Substitutions in a minibinder against peptide deformylase

The target was peptide deformylase from Lactobacillus helveticus.

Target sequence: MILMKDIVRDGDPVLRQVAKPLTFPLSDHYKQLAEDMMEYLVNSQDPKIAEKHQLRAGVGLAAPQVGEGVQMAALLVPDDKGEIIFKEVYVNPEIVSESVRQACLSEGEGCLSVDKVINGYVPRPDKLTIHYYTVDGEEKTIRLKDYPAIVSSHEIDHLNGHLFYDRINKKEPFALKEDTVVIS

Starting binder sequence: SEVEELFEIFLRFFRRNEPEMPESEVRRRFDQAIRDAGTDDPERIARAFAKRIGGFLGILVLVFVLRARAQ

In silico complex, binder last:
Amino acid sequence: MILMKDIVRDGDPVLRQVAKPLTFPLSDHYKQLAEDMMEYLVNSQDPKIAEKHQLRAGVGLAAPQVGEGVQMAALLVPDDKGEIIFKEVYVNPEIVSESVRQACLSEGEGCLSVDKVINGYVPRPDKLTIHYYTVDGEEKTIRLKDYPAIVSSHEIDHLNGHLFYDRINKKEPFALKEDTVVIS
Amino acid sequence: SEVEELFEIFLRFFRRNEPEMPESEVRRRFDQAIRDAGTDDPERIARAFAKRIGGFLGILVLVFVLRARAQ
């Protein structure tokens, strides 16, 4: 069971390295890692379990954030009714196309690996096409927009050694290009 | 009261998820959400508060409150 003590924090080199691709079939270790990462997200969104174990709520978790420098990321994205609108574990994901139009969240972003609040908009492509493999090695290509696209971009950034604040405008943290969609 | 019970749920969420935010700031935002909602209906207040928080944190806190209240 992944706990907050297992979450790697900003400053650790694993968060800044390019994660290594995985080969199939996945080892038992990496199959278990995928299960544990998704379990963390499920537990972090359950009021009783999250309070019992003092978990920060999350919608995504990348393998480097638990000390594994491999190309794996879990996503569990709810809507405002509590229904899961996107649930997947990406293996070896690649963004193969992205919109010119950008989007950002109205209140910026946070990360389980960043303890401080960092203010600023985080512009990302509004729409993505992602090629990836499932844990079982099934090849998939999907198109995402809005929340699921933003979460996917965030987690794939971790696999490339990037943290969300890398995308914030350093001079004007709240400046946005025209036509940027602000999602609340 | 039902409103104070709602506030306590929000406060526990923020203590875990944004511990640097002082209780007085959580209270200030909660009181504004009550004014924005214009009602004492806990779900309407929760949605107004979540909208003021925004982003993934806003969605997560709303989901957390709705699930906690369903118990």
């Amino acid at each position: 069971m992944i706990l907050m003590k297992d979450i790697v924090r900003d400053g650790d080199p694993v968060l800044r390295q390019v994660a290594k691709p995985l080969t199939f079939p996945l080892s038992d270790h990496y199959k278990q890692l995928a299960e544990d990462m998704m379990e963390y997200l499920v537990n972090s969104q359950d009021p009783k379990i999250a309070e019992k174990h003092q978990l920060r709520a999350g919608v995504g978790l990348a393998a480097p954030q638990v000390g594994e420098g491999v190309q794996m990321a879990a996503l569990l994205v709810p809507d405002d009714k509590g229904e899961i609108i996107f649930k997947e574990v990406y293996v070896n994901p690649e963004i193969v196309s992205e919109s010119v139009r950008q989007a950002c969240l109205s209140e910026g972003e946070g990360c389980l690996s960043v303890d401080k609040v960092i203010n600023g908009y985080v512009p990302r492509p509004d729409k993505l096409t992602i090629h990836y493999y499932t844990v079982d090695g099934e090849e998939k290509t999907i198109r995402l927009k809005d929340y699921p696209a933003i979460v996917s971009s965030h987690e794939i950034d971790h696999l490339n050694g990037h943290l969300f604040y890398d995308r914030i405008n350093k001079k004007e943290p709240f400046a946005l290009k025209e036509d940027t969609v602000v999602i609340s | 009261s039902e409103v104070e019970e709602l506030f306590e749920i929000f406060l526990r969420f923020f203590r875990r998820n944004e511990p640097e935010m002082p209780e007085s700031e959580v209270r200030r935002r909660f009181d504004q959400a009550i004014r924005d909602a214009g009602t004492d209906d806990p779900e309407r207040i929760a949605r107004a508060f979540a909208k003021r928080i925004g982003g993934f944190l806003g969605i997560l806190v709303l989901v957390f409150v709705l699930r906690a209240r369903a118990q």

All structures and outcomes here were predicted rather than measured, and real binding may differ.

The first design carried N17W in the binder's first helix, and predicted affinity fell sharply against the starting sequence, which served as the reference until a design bettered it. N17 had formed a hydrogen bond to the backbone of target A57. The tryptophan variant could not be placed reliably on the target, perhaps because the bulky ring did not fit where a small amide had.

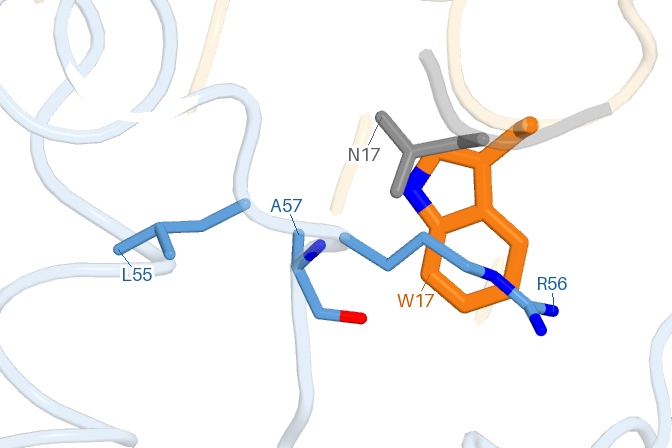
Binder substitution N17W is shown with the old side chain in gray, the new one in orange, and target L55, R56 and A57 in blue. In every panel, a dashed line is a polar contact in that particular model; the text follows the consensus of the predictions, so the two can differ.

R67D, in the binder's fourth helix, was predicted to impair binding. The arginine had lain against target P47 and hydrogen-bonded to the backbone of Q45 and G82. The variant's binding position was uncertain, but a short, negative aspartate side chain would be unable to donate those bonds.

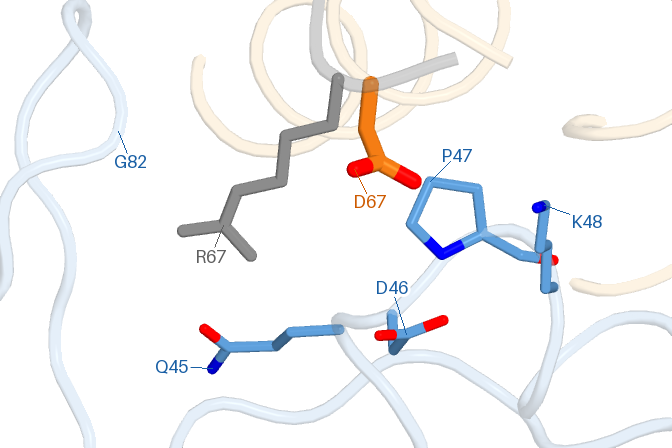
R67D is shown laid onto the earlier design's pose, with target Q45, D46, P47, K48 and G82.

With N17Q, predicted affinity was essentially unchanged. Glutamine preserved the hydrogen bond to the backbone of target A57 and added packing against R56 and A57. The site apparently accepted a slightly longer amide, but the extra contact brought no clear benefit, and N17 stayed.

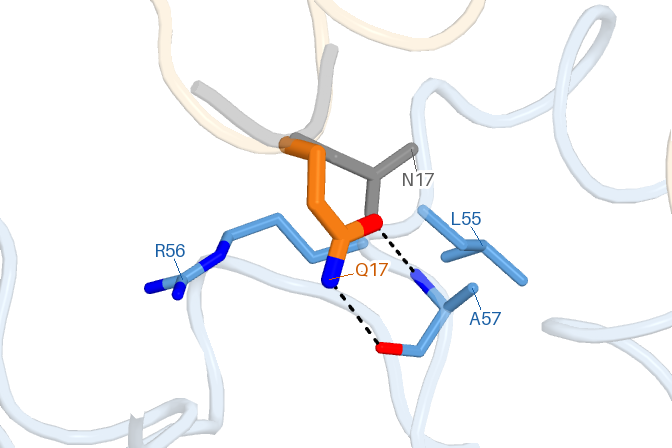
N17Q is shown beside target L55, R56 and A57.

R67K made little difference to predicted binding and was not kept. Lysine retained the contact with target P47 and the hydrogen bond to Q45, though not the one to G82, while binder R16 gained packing against target L55. A long, positive hydrogen-bond donor seemed sufficient even without the G82 bond.

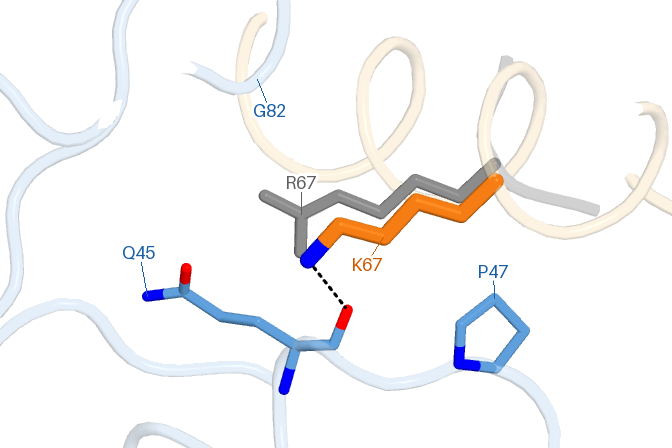
R67K is shown with target Q45, P47 and G82.

R67H decreased predicted affinity. No dependable arrangement of the complex emerged, so the histidine's contacts were unknown. Being shorter than arginine or lysine, and mostly uncharged, it may have been unable to reach and bond with the backbone of target Q45.

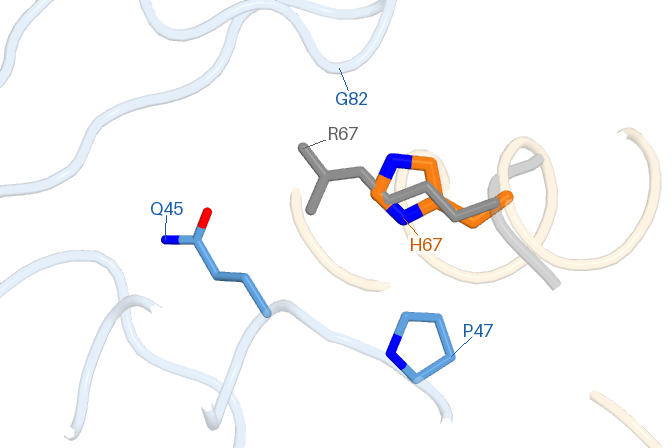
R67H is shown near target Q45, P47 and G82.

L66H, in the fourth helix, left predicted binding about level and was set aside. Leucine and histidine both only grazed target D80, which may explain the tolerance. Elsewhere, binder R47 exchanged its hydrogen bond to the D80 backbone for a salt bridge with that residue, and binder F13 lost contact with target A57.

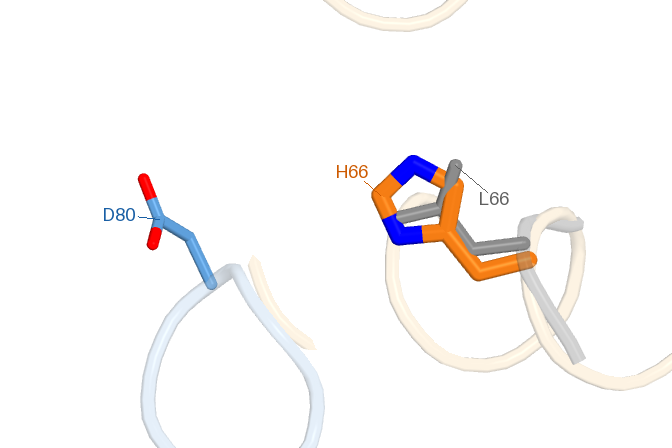
L66H is shown beside target D80.

I59Y, also in the fourth helix, was predicted to weaken binding. Isoleucine had rested against target P78 and Y147. Tyrosine kept both and reached D79, while binder R16 gained packing against target L55. These added contacts did not explain the decline, although the large, rigid ring may have been an awkward fit.

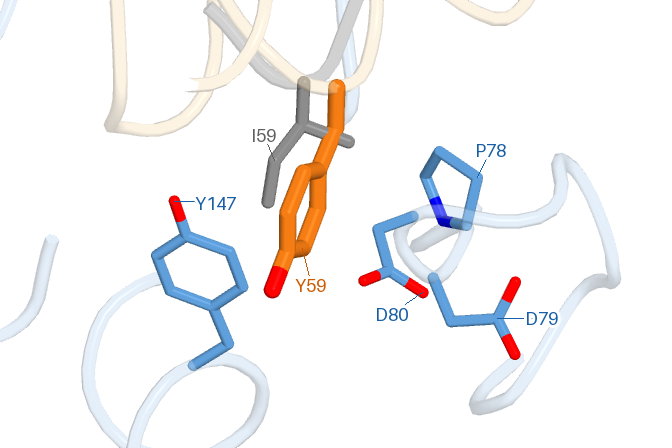
I59Y is shown with target P78, D79, D80 and Y147.

F13N, in the first helix, caused a large drop in predicted affinity. The phenylalanine had packed against target A57, and the variant had no trustworthy placement on the target. Since the L66H design had lost that contact without evident cost, the small polar asparagine may also have disturbed the binder's own hydrophobic packing.

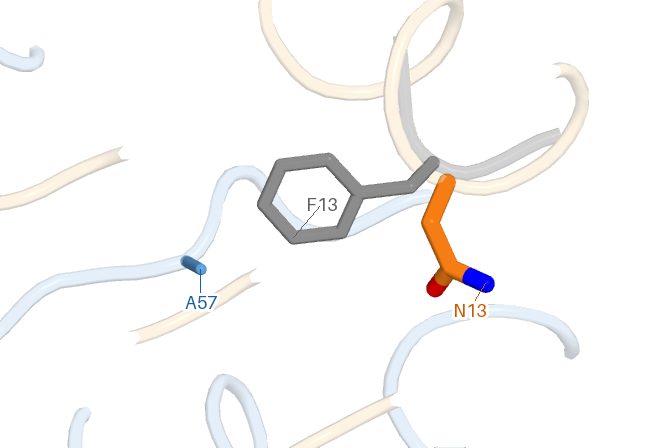
F13N is shown next to target A57.

L62D, in the fourth helix, lowered predicted affinity. Leucine had lain against target D80, whereas aspartate hardly reached it. Binder R47 also lost its hydrogen bond to the D80 backbone, and binder F13 its contact with target A57. Repulsion was a plausible cause, because the new negative charge faced a target loop carrying both D79 and D80.

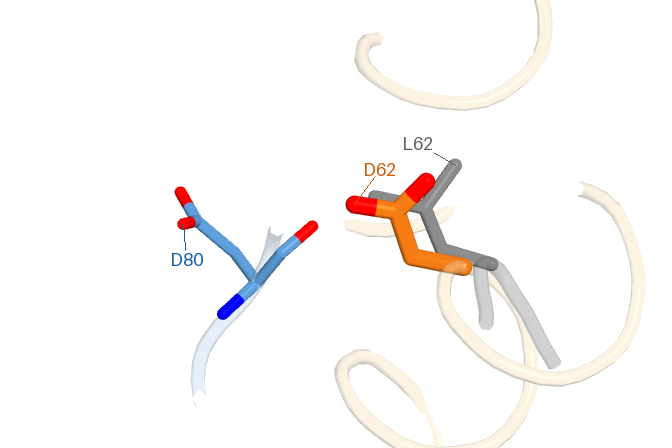
L62D is shown with target D80.

R67T was predicted to impair binding, and the variant could not be positioned with confidence. Threonine can donate a hydrogen bond, but its hydroxyl lies close to the main chain. Together with aspartate, histidine and lysine, it suggested that bonding to the target backbone from here required length, possibly helped by positive charge.

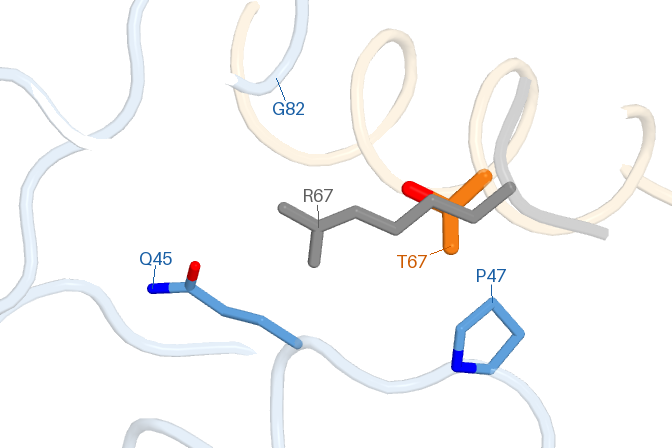
R67T is shown alongside target Q45, P47 and G82.

I59L greatly increased predicted affinity, and this design became the reference. Leucine kept isoleucine's contacts with target P78 and Y147 and added D79 and D80. The two side chains are equal in size, but leucine branches farther from the backbone and is generally more favorable in a helix. It probably fitted the target loop more closely, without the bulk of tyrosine.

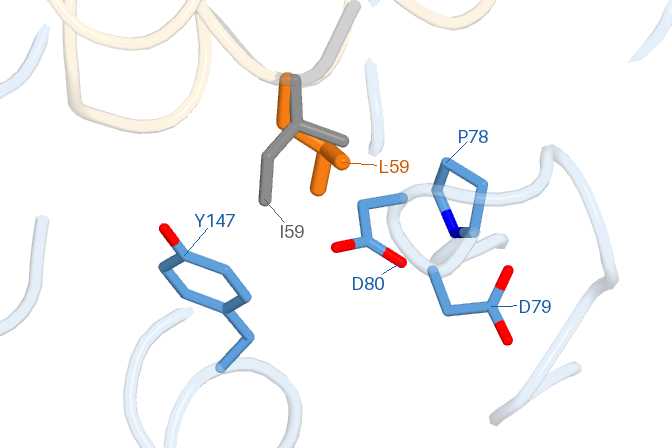
I59L is shown with target P78, D79, D80 and Y147.

Adding V61M to the I59L reference had no appreciable effect on predicted binding. Neither residue at this fourth-helix position made a lasting contact with the target. Relative to the reference, binder R12 gained a salt bridge with target E51 and binder L60 gained contact with target G58, but V61M was not carried forward.

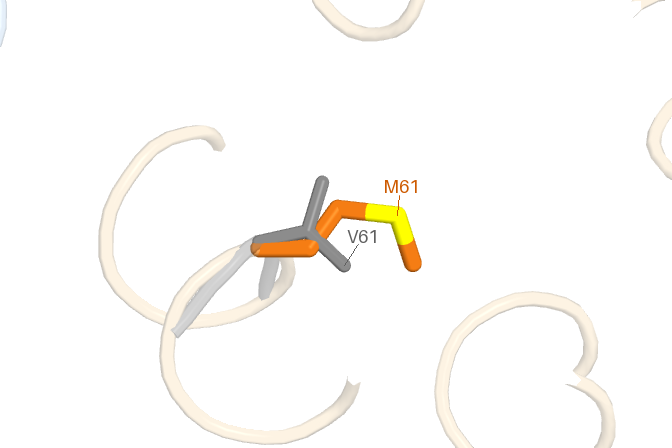
V61M is shown with no target residue close enough to draw.

F10I, in the first helix, was predicted to improve binding and joined I59L in the reference. Neither phenylalanine nor isoleucine touched the target consistently, so the contacts offered no explanation. An effect on how the binder's own helices packed together was one possibility.

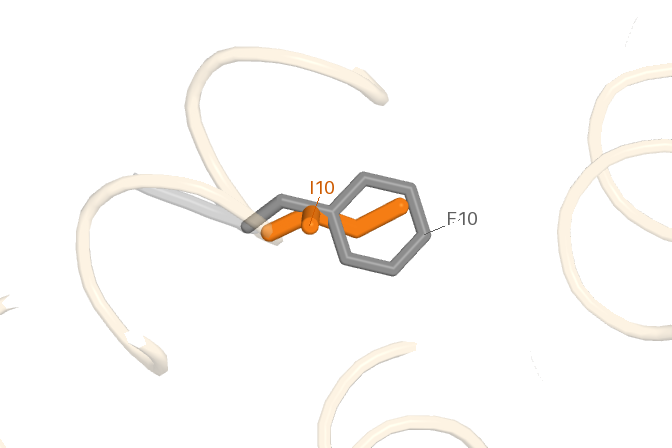
F10I is shown without target residues, as none lay nearby.

L60Q, in the fourth helix, reduced predicted affinity steeply. Leucine had packed against target Q45, A57 and V59. Glutamine held on to A57 alone, adding a hydrogen bond to its backbone, and binder L59 lost contact with target D79. The new bond apparently could not repay the lost hydrophobic packing and the cost of taking an amide out of water.

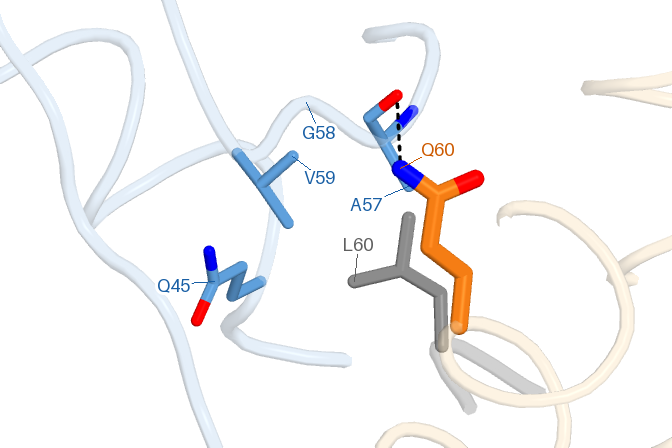
L60Q is shown with target Q45, A57, G58 and V59.

R16I, in the first helix, raised predicted affinity and entered the reference alongside F10I and I59L. Arginine had packed against target A50, Q54 and L55, with a salt bridge to E51 and a hydrogen bond to the L55 backbone. Isoleucine made neither polar bond and simply lay against E51, Q54 and L55. Binder R12 took up packing and a salt bridge with target E51, while binder F13 lost contact with target A57. A compact nonpolar residue may have suited this surface because a neighbor one turn away could supply the charge.

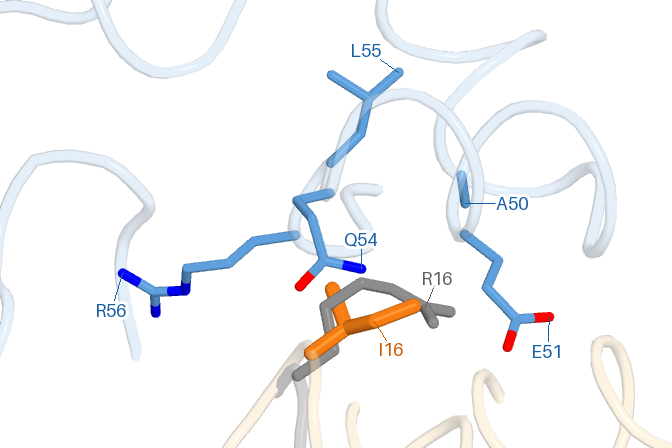
R16I is shown with target A50, E51, Q54, L55 and R56.

I16M left predicted affinity much the same, so isoleucine remained. Methionine kept the contacts with target E51 and Q54 and traded L55 for A50, suggesting that this position accepted more than one nonpolar shape.

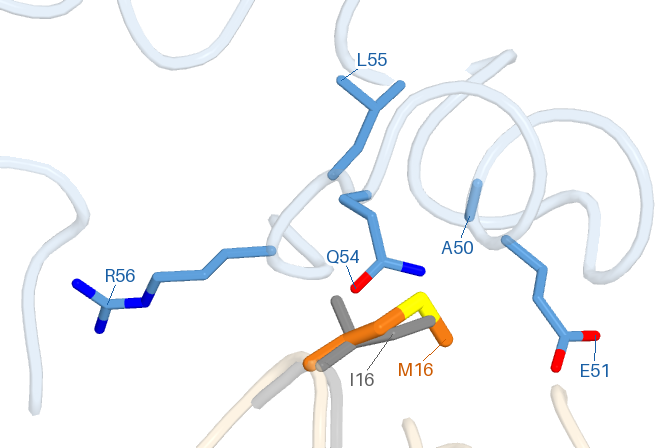
I16M is shown beside target A50, E51, Q54, L55 and R56.

The best design overall combined F10I, R16I and I59L. Its predicted binding was far better than that of the starting design, and its interface was modelled with confidence.

Final binder sequence: SEVEELFEIILRFFRINEPEMPESEVRRRFDQAIRDAGTDDPERIARAFAKRIGGFLGLLVLVFVLRARAQ

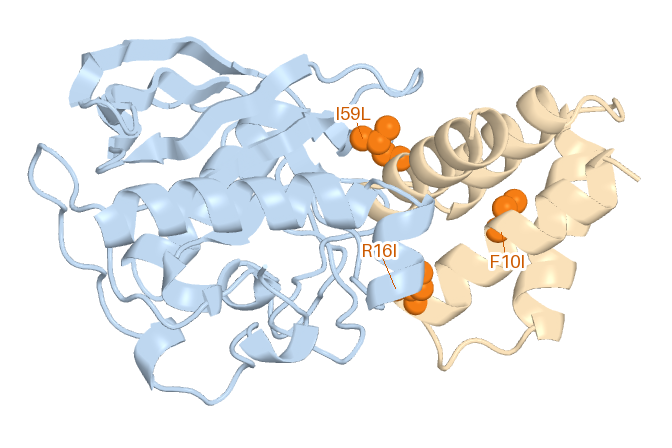
The whole final complex is shown with the target in pale blue, the binder in pale orange, and the side chains that differ from the start as orange spheres.

Against this target, the predictions favored a largely nonpolar face on the binder's fourth helix. Leucine was preferred at position 59, against target P78, D79, D80 and Y147, at position 60, against target Q45, A57 and V59, and at position 62, against target D80. Position 67 did best with a long, positive donor, arginine or lysine, that reached the backbone of target Q45. Binder F56 sat against target V59, L105, Y147, I150 and V151, although it was never varied and its importance went untested.

On the binder's first helix, the predictions favored an amide at position 17 to bond with the backbone of target A57, and isoleucine or methionine at position 16, with binder R12 pairing with target E51. They also preferred phenylalanine at position 13 and isoleucine at position 10, though neither was part of the final interface. They disfavored tryptophan at 17, tyrosine at 59, polar amides at 13 and 60, a negative charge at 62 and shorter side chains at 67.